# Nanobody recognition of LYR motif-containing protein 2

The target was LYR motif-containing protein 2 from Gastropoda.

Target sequence: MQFILRSEVLKLYRSFLRLSYKVEDKARRKELQYWIRSDFDSNKNHTEEEVIKMAISRGKLSLRELEQTIMIAK

Starting nanobody, numbered sequentially: QVQLQESGGGLVQAGGSLRLSCAASGSFLRIERMGWYRQAPGKQRELVAHSKSGEPDKYADSVKGRFTISRDNAKNTVYLQMNSLKPEDTAVYYCNAEAQFLLSPNEEYWGQGTQVTVSS

Structure prediction before any mutation:
Amino acid sequence: MQFILRSEVLKLYRSFLRLSYKVEDKARRKELQYWIRSDFDSNKNHTEEEVIKMAISRGKLSLRELEQTIMIAK
Amino acid sequence: QVQLQESGGGLVQAGGSLRLSCAASGSFLRIERMGWYRQAPGKQRELVAHSKSGEPDKYADSVKGRFTISRDNAKNTVYLQMNSLKPEDTAVYYCNAEAQFLLSPNEEYWGQGTQVTVSS
């Protein structure tokens, strides 16, 4: 279970990075990538299953909202 | 990381009105709650109003019917419309937000404050 959940965490962060390259402004893009890396560092080493599940839930909502934000800001 | 910027404070006569604004600077946040606190000299900071998604707005008893909180989620901005101002409303008004970013849990943020002075 934890192995699968940590794989999901990595998948989410890769998706955030992929989305970041759709931000046209270089300064805003670099700022977003810095925040993604900082958030990854804060969440990469969780070991408690419930903590990881809640992080994944928050991440899925944030990914959806980030997609919408980037599409509008274009 | 998250920075809150207040504006709209100033000097106003009793009975007058002011509108405070607070924008969360920084990109791509999910804000759960935004609100306003105030602190008069020599007193403790007190809640004035807050707006939380999916819940009714909350107000301190001393401002009910006079103050109105509102949010513009597209701009990550909260407003406080202050009507029928009294000298007792004189304080530094602080913006407060509870926000979530990516996978991290909610964190609380505070602005620097904006002075509101109500003269007789």
């Amino acid at each position: 279970m934890q192995f699968i959940l940590r794989s999901e965490v990595l998948k989410l962060y890769r998706s955030f990075l992929r989305l970041s390259y759709k931000v046209e402004d270089k300064a805003r893009r670099k700022e977003l990538q810095y925040w993604i890396r900082s958030d990854f560092d804060s969440n990469k080493n969780h070991t408690e299953e419930e903590v990881i599940k809640m992080a994944i839930s928050r991440g899925k909502l944030s990914l959806r909202e980030l997609e919408q934000t980037i599409m509008i800001a274009k | 990381q998250v920075q809150l910027q207040e504006s709209g404070g100033g000097l106003v006569q009793a009975g007058g009105s002011l509108r405070l604004s607070c924008a969360a600077s920084g990109s791509f946040l999910r804000i759960e709650r935004m609100g306003w606190y105030r602190q008069a000299p020599g007193k403790q900071r007190e809640l004035v109003a807050h707006s939380k998604s999916g819940e009714p707005d909350k107000y301190a008893d001393s401002v009910k019917g006079r103050f109105t909180i509102s949010r513009d989620n597209a701009k990550n901005t909260v407003y406080l419309q202050m009507n029928s101002l009294k000298p007792e409303d004189t304080a530094v008004y602080y913006c407060n937000a509870e926000a979530q970013f990516l996978l991290s849990p909610n964190e609380e943020y505070w602005g620097q404050g904006t002075q509101v002075t109500v003269s007789s």

All structures and outcomes here come from computed predictions, and no affinity was measured.

## 1. P105L

P105L replaced a proline in the binder's CDR3 that lay against the target's R58. The predicted affinity fell far below that of the parent, the starting design. No reliable pose emerged. Proline restricts the backbone, so it may have helped hold the loop in shape.

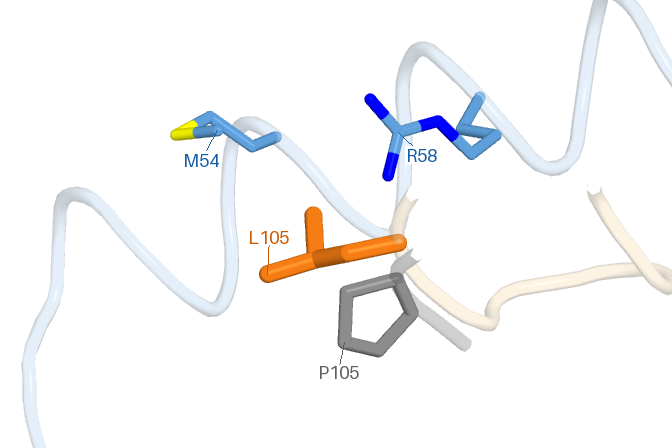
P105L near target M54 and R58, with the old side chain gray, the new one orange and target residues blue. Only one of the repeated predictions is pictured each time, with dashes for its possible hydrogen bonds; some don't hold up in repeat predictions, and the text doesn't count them.

## 2. F101P, L102D and S104N

In CDR3, F101 touched target W35 and D39, L102 touched F16, I36 and D39, and S104 hydrogen-bonded to D39 and N43. Mutating all three brought a probable severe impairment. The complex could not be modelled confidently. Losing an aromatic ring and placing a carboxylate near the acidic D39 are both plausible causes.

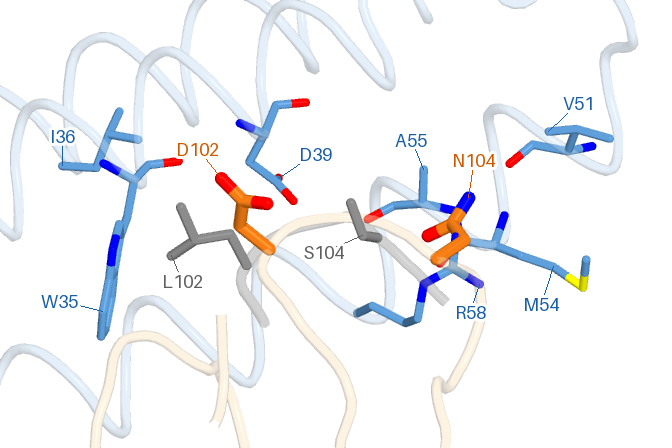
L102D and S104N, overlaid on the parent's pose, near target W35, I36, D39 and R58.

## 3. G26N, F28I and L102F

In CDR1, G26 grazed target E31, and F28 rested on L32, L66 and T69; in CDR3, L102 met F16, I36 and D39. The variant was predicted to bind about as well as the parent, which was retained. N26 reached target W35 and F102 spread onto L32 and W35, while I28 kept only L32. Gains and losses may have cancelled.

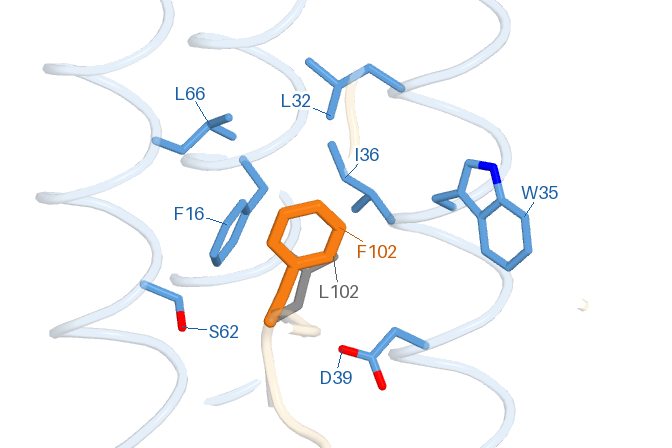
L102F among target F16, L32, W35, I36 and D39.

## 4. F28M, R30T and S104D

These mutations altered the binder's F28, on target L32, L66 and T69; R30, against E65; and S104, bonded to D39 and N43. Their computed affinity trailed the parent's by a wide margin. No dependable pose was found. An aspartate at 104 might repel D39, although the CDR1 mutations could also have contributed.

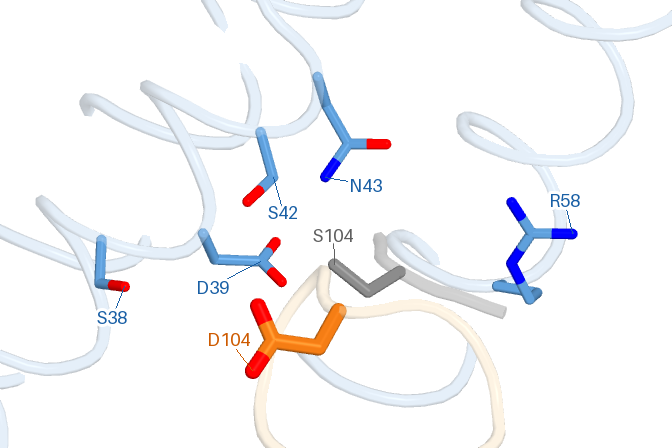
S104D, overlaid on the parent's pose, near target D39, N43 and R58.

## 5. Q100D, F101L and L102S

The binder's Q100 touched target R58 and hydrogen-bonded to S62, while F101 and L102 together covered F16, W35, I36 and D39. Replacing the three caused a large predicted impairment. The binder's placement became uncertain, perhaps because two hydrophobic side chains shrank at once.

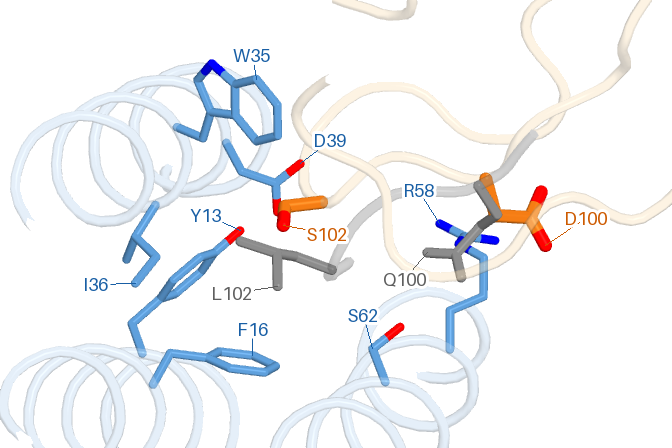
L102S and Q100D, overlaid on the parent's pose, near target F16, I36, R58 and S62.

## 6. G26W

G26W put a large aromatic side chain in CDR1, where glycine had only brushed target E31. The variant was the stronger predicted binder and became the parent. W26 settled against target W35, and the binder's S27 gained a hydrogen bond to target R28. Covering the W35 ring probably outweighed a lost contact between binder F28 and target T69.

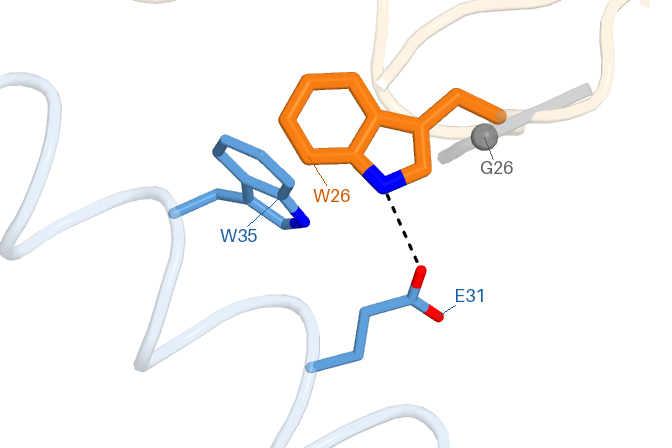
G26W beside target E31 and W35.

## 7. Q100Y

Q100Y replaced the CDR3 glutamine that touched target R58 and bonded to S62. The modelled affinity was below the parent's. Y100 gave up both contacts and hydrogen-bonded to target E65, with which the binder's R30 also formed a salt bridge. These new polar links apparently did not repay the losses, which included R30's contact with target L61.

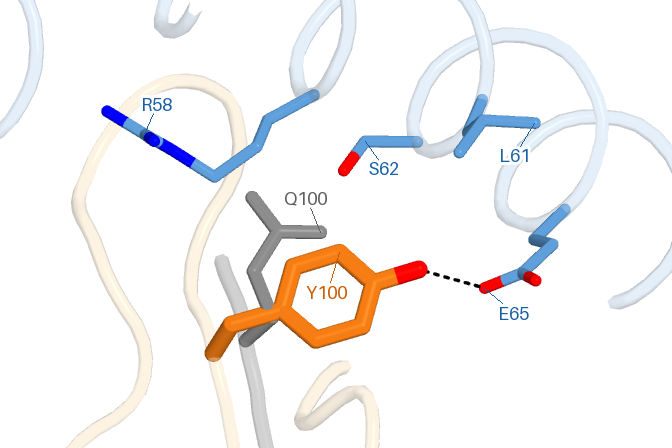
Q100Y near target R58, L61, S62 and E65.

## 8. S27A

S27A removed the hydroxyl from a CDR1 serine that hydrogen-bonded to target R28. The predicted effect was a severe impairment. The pose shifted: A27 met target W35, binder F28 left L32 and L66, and binder R30 left L61. The serine may have helped position CDR1 in this parent.

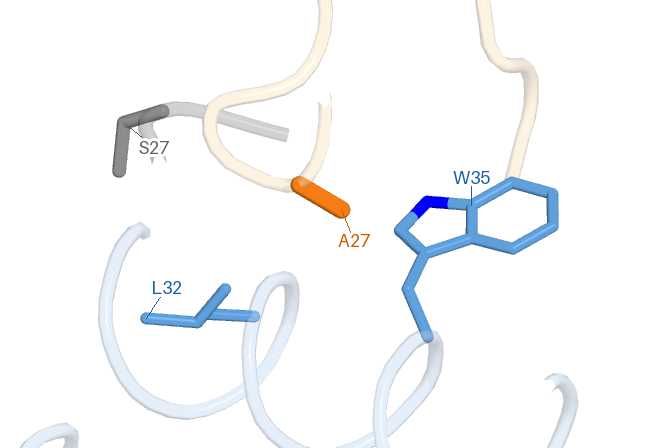
S27A near target L32 and W35, with the parent overlaid on the variant's pose.

## 9. W26S, F28M and P105Y

The binder's W26 lay on target W35, F28 on L32 and L66, and P105 on R58. The triple variant was predicted to bind far more weakly than the parent. It yielded no trustworthy pose. Two aromatic contacts and a loop-stiffening proline had gone together, so no single cause could be assigned.

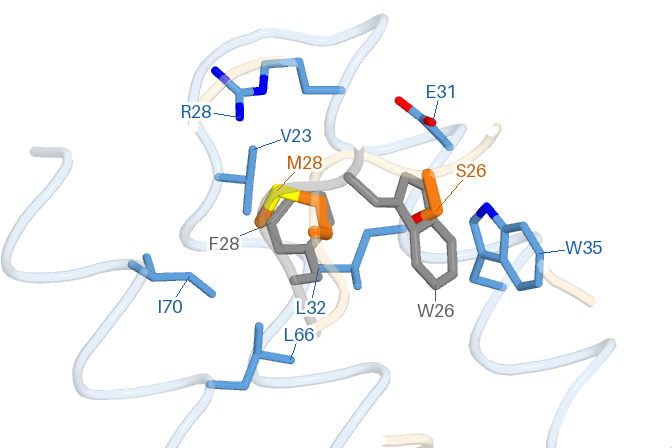
F28M and W26S near target E31, L32, W35 and L66.

## 10. L102G, L103M and S104N

In CDR3, L102 touched target F16, I36 and D39; L103 reached among V9, L12, Y13, F16, N43, A55 and G59; and S104 bonded to D39 and N43. The predicted affinity of the variant exceeded the parent's, and all three mutations were carried forward.

G102 kept the backbone hydrogen bonds to target G59 and S62, and the neighbouring F101 took over contact with F16 and I36. M103 still reached V9, L12 and A55. N104 preserved the serine's bonds and added a backbone bond to D39. Elsewhere, binder L29 gained target W35, while Q100 lost R58 and S62. Glycine may have made room for F101, but no mutation was tested alone.

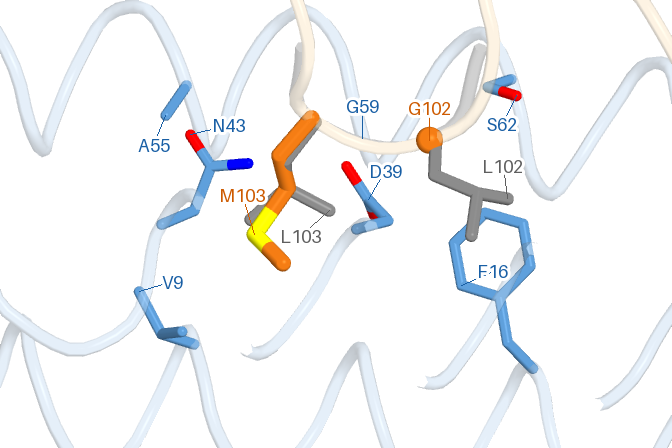
L103M and L102G near target V9, F16, D39, A55 and G59.

## 11. W26G

W26G removed the binder's tryptophan, which now hydrogen-bonded to target E31 as well as lying on W35. The result was a probable impairment. G26 scarcely reached E31, and binder S27 lost its bond to target R28. This mirrored variant 6 and supported the value of covering W35.

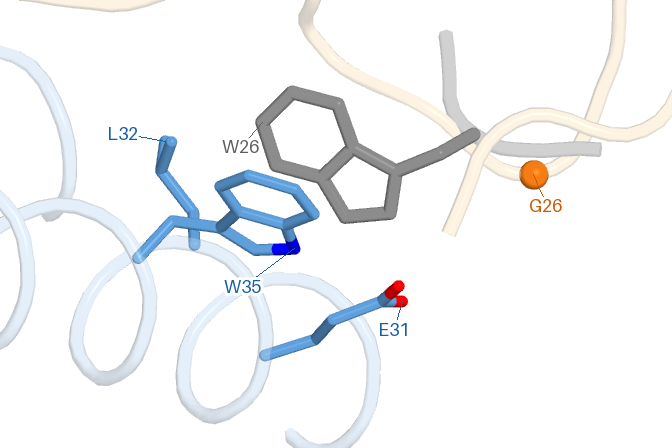
W26G beside target E31, L32 and W35.

## 12. F101W

F101W enlarged the CDR3 ring that touched target F16, L32, W35, I36 and D39. The variant was the weaker predicted binder. W101 reached L66 but lost I36 and D39, and binder L29 came away from W35. The indole probably fitted this site less well than the phenyl ring. A salt bridge between binder R30 and target E65 again appeared without a net benefit.

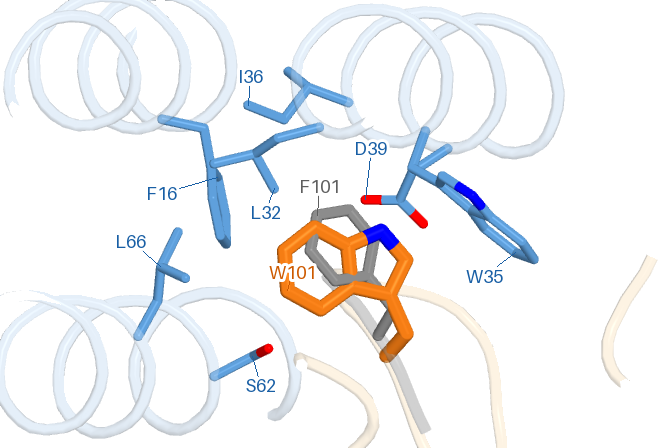
F101W among target F16, L32, W35, I36 and L66.

## 13. W26G, S27T and L29F

In CDR1, W26 contacted target E31 and W35, S27 bonded to target R28, and L29 touched W35. The computed affinity of the triple variant surpassed the parent's, making it the new parent.

F29 lay against W35, joined by the framework residue Q1. The G26 backbone bonded to target R28, which T27 only brushed. Because W26G alone had been unfavorable, the gain presumably depended on S27T, L29F or both. The ring at 29 may have taken over the tryptophan's role.

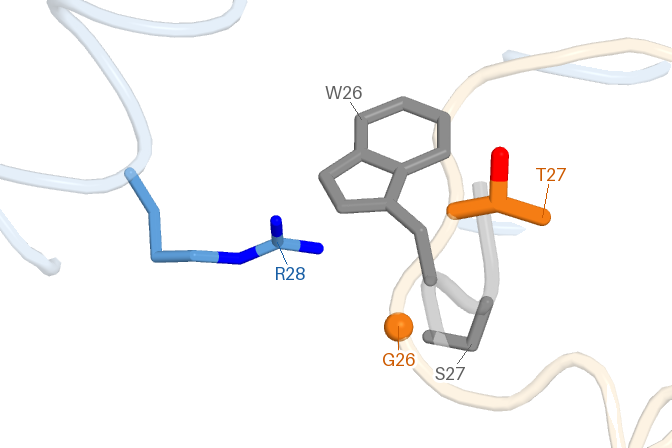
W26G and S27T near target R28, with the parent overlaid on the variant's pose.

## 14. G26K, F28L and R30G

The binder's G26 bonded to target R28; F28 touched R28, E31, L32 and L66; and R30 lay along L61, S62 and E65. Changing all three was a probable impairment. K26 only grazed E31, L28 moved to W35, and G30 made no lasting contact. New bonds from binder T27 to E31 seemingly could not make up for the abandoned surface.

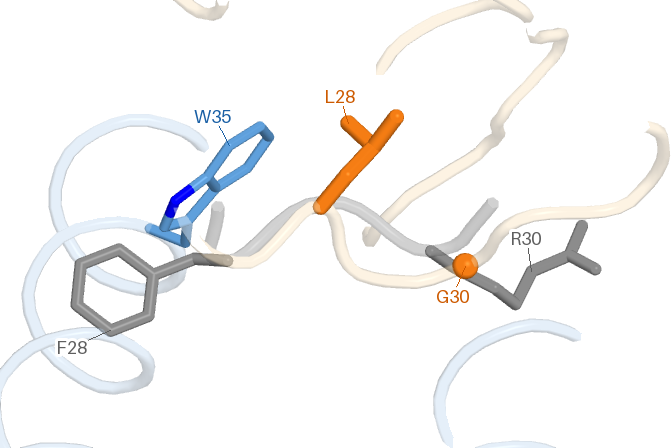
F28L and R30G with target W35, the parent overlaid on the variant's pose.

## 15. F29V

F29V shortened the CDR1 side chain resting on target W35. The variant was predicted to be much weaker than the parent. V29 held no stable contact, Q1 left W35, and the bond from G26 to target R28 disappeared. This single mutation suggested that F29 both covered W35 and steadied its neighbours.

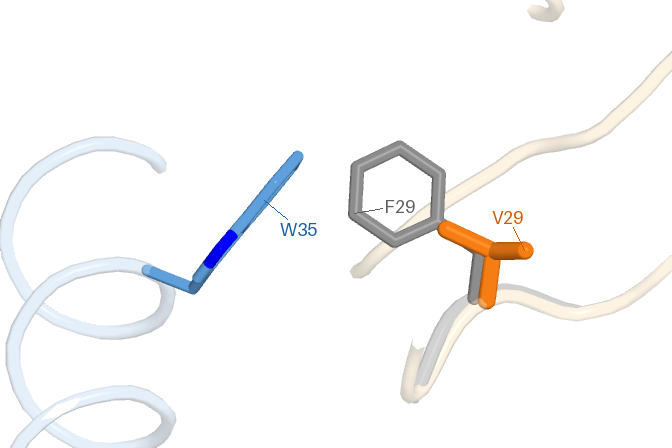
F29V beside target W35.

## 16. F29I, R30S and M103G

The binder's F29 touched target W35, R30 touched L61, S62 and E65, and M103 reached V9, L12 and A55. With these mutations, the predicted affinity dropped far below the parent's. No convincing pose remained. Both loops had lost bulk, and glycine at 103 would presumably leave a hydrophobic pocket empty.

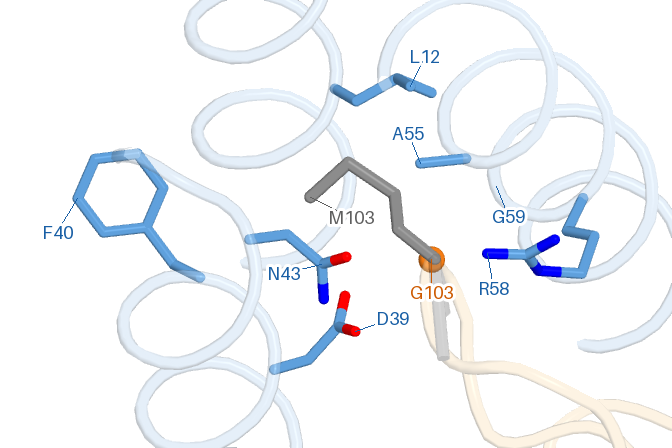
M103G, overlaid on the parent's pose, near target L12, D39, N43 and A55.

## 17. F29L, G102L and M103L

Three starting leucines were restored, replacing F29 on target W35, G102 with its backbone bonds to G59 and S62, and M103 near V9, L12 and A55. The predicted impairment was large. The model gave no reliable placement. L102 might have crowded F101, although the starting design had accommodated all three leucines, so the explanation remained incomplete.

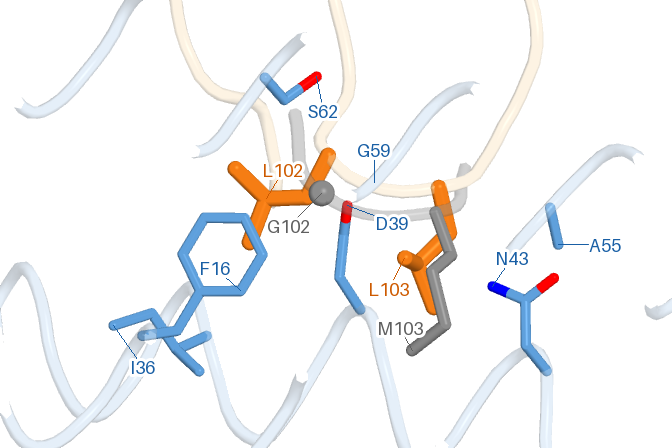
M103L and G102L near target F16, I36, D39, A55 and G59.

## 18. F29L, M103L and N104S

This variant also reverted F29, on target W35, and M103, near V9, L12 and A55, along with N104, bonded to D39, N43 and R58. It was predicted to bind more weakly than the parent. L29 still touched W35 and S104 kept the hydrogen bonds, but L103 lost L12, and the Q1 and G26 contacts vanished. The milder decline than in variant 17 hinted that glycine at 102 was useful, though the two also differed at 104.

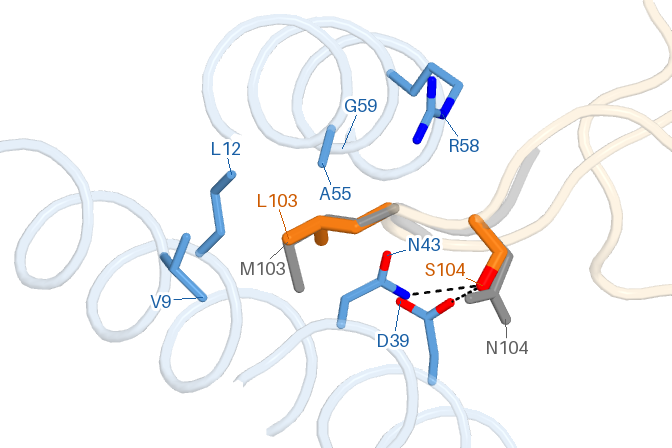
M103L and N104S near target V9, L12, D39, N43 and R58.

## 19. G26F, F28M and I31H

In CDR1, G26 bonded to target R28, F28 covered R28, E31, L32 and L66, and I31 grazed E65. The variant's computed affinity trailed far behind the parent's. F26 met E31, L32 and W35, but M28 made only glancing contacts and H31 none that persisted. The new ring may have displaced residue 28 from its site.

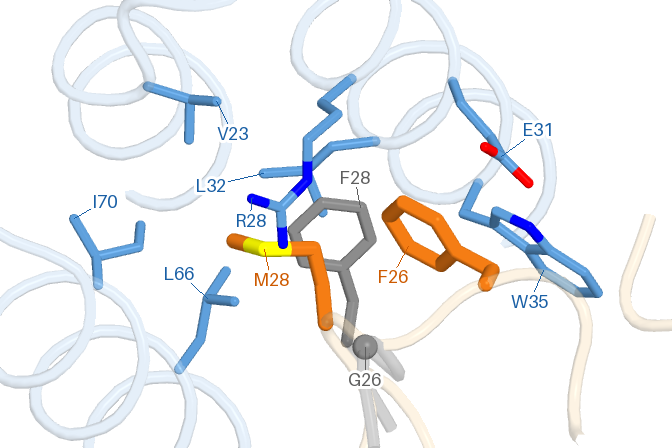
F28M and G26F near target R28, E31, L32, W35 and L66.

## What the predictions favor

The best design was variant 13, which carried S27T, L29F, L102G, L103M and S104N. It was predicted to bind far better than the starting nanobody, with moderate confidence in the modelled interface.

Final sequence: QVQLQESGGGLVQAGGSLRLSCAASGTFFRIERMGWYRQAPGKQRELVAHSKSGEPDKYADSVKGRFTISRDNAKNTVYLQMNSLKPEDTAVYYCNAEAQFGMNPNEEYWGQGTQVTVSS

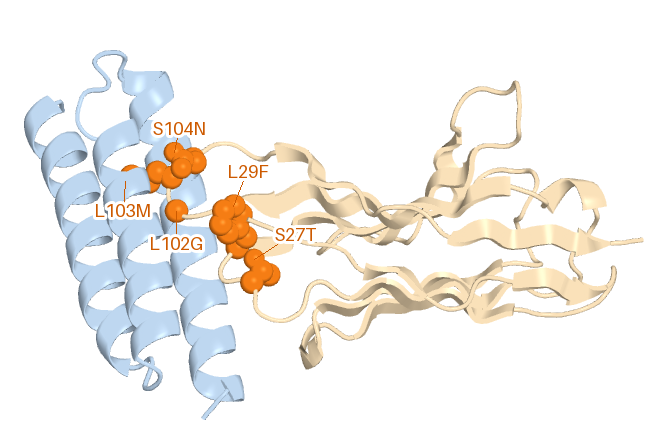
The final complex, with the target pale blue, the binder pale orange and side chains that differ from the start as orange spheres.

In CDR3, the predictions favored phenylalanine over tryptophan at 101, against target F16, L32, W35 and I36. Position 102 supplied backbone bonds to G59 and S62 and needed no side chain in the final loop. Position 103 suited a long hydrophobic residue reaching V9, L12 and A55, and 104 a neutral hydrogen-bonding residue facing D39 and N43. Proline was best kept at 105.

In CDR1, the predictions favored an aromatic ring on target W35, supplied first by W26 and finally by F29. They also favored retaining F28 against L32 and L66 and R30 along L61 and E65, although neither was mutated alone.

The changes to avoid were shrinking the residue that covered W35, removing the hydroxyl at 27 and, on less direct evidence, placing acidic side chains near target D39 or emptying the pocket occupied by M103.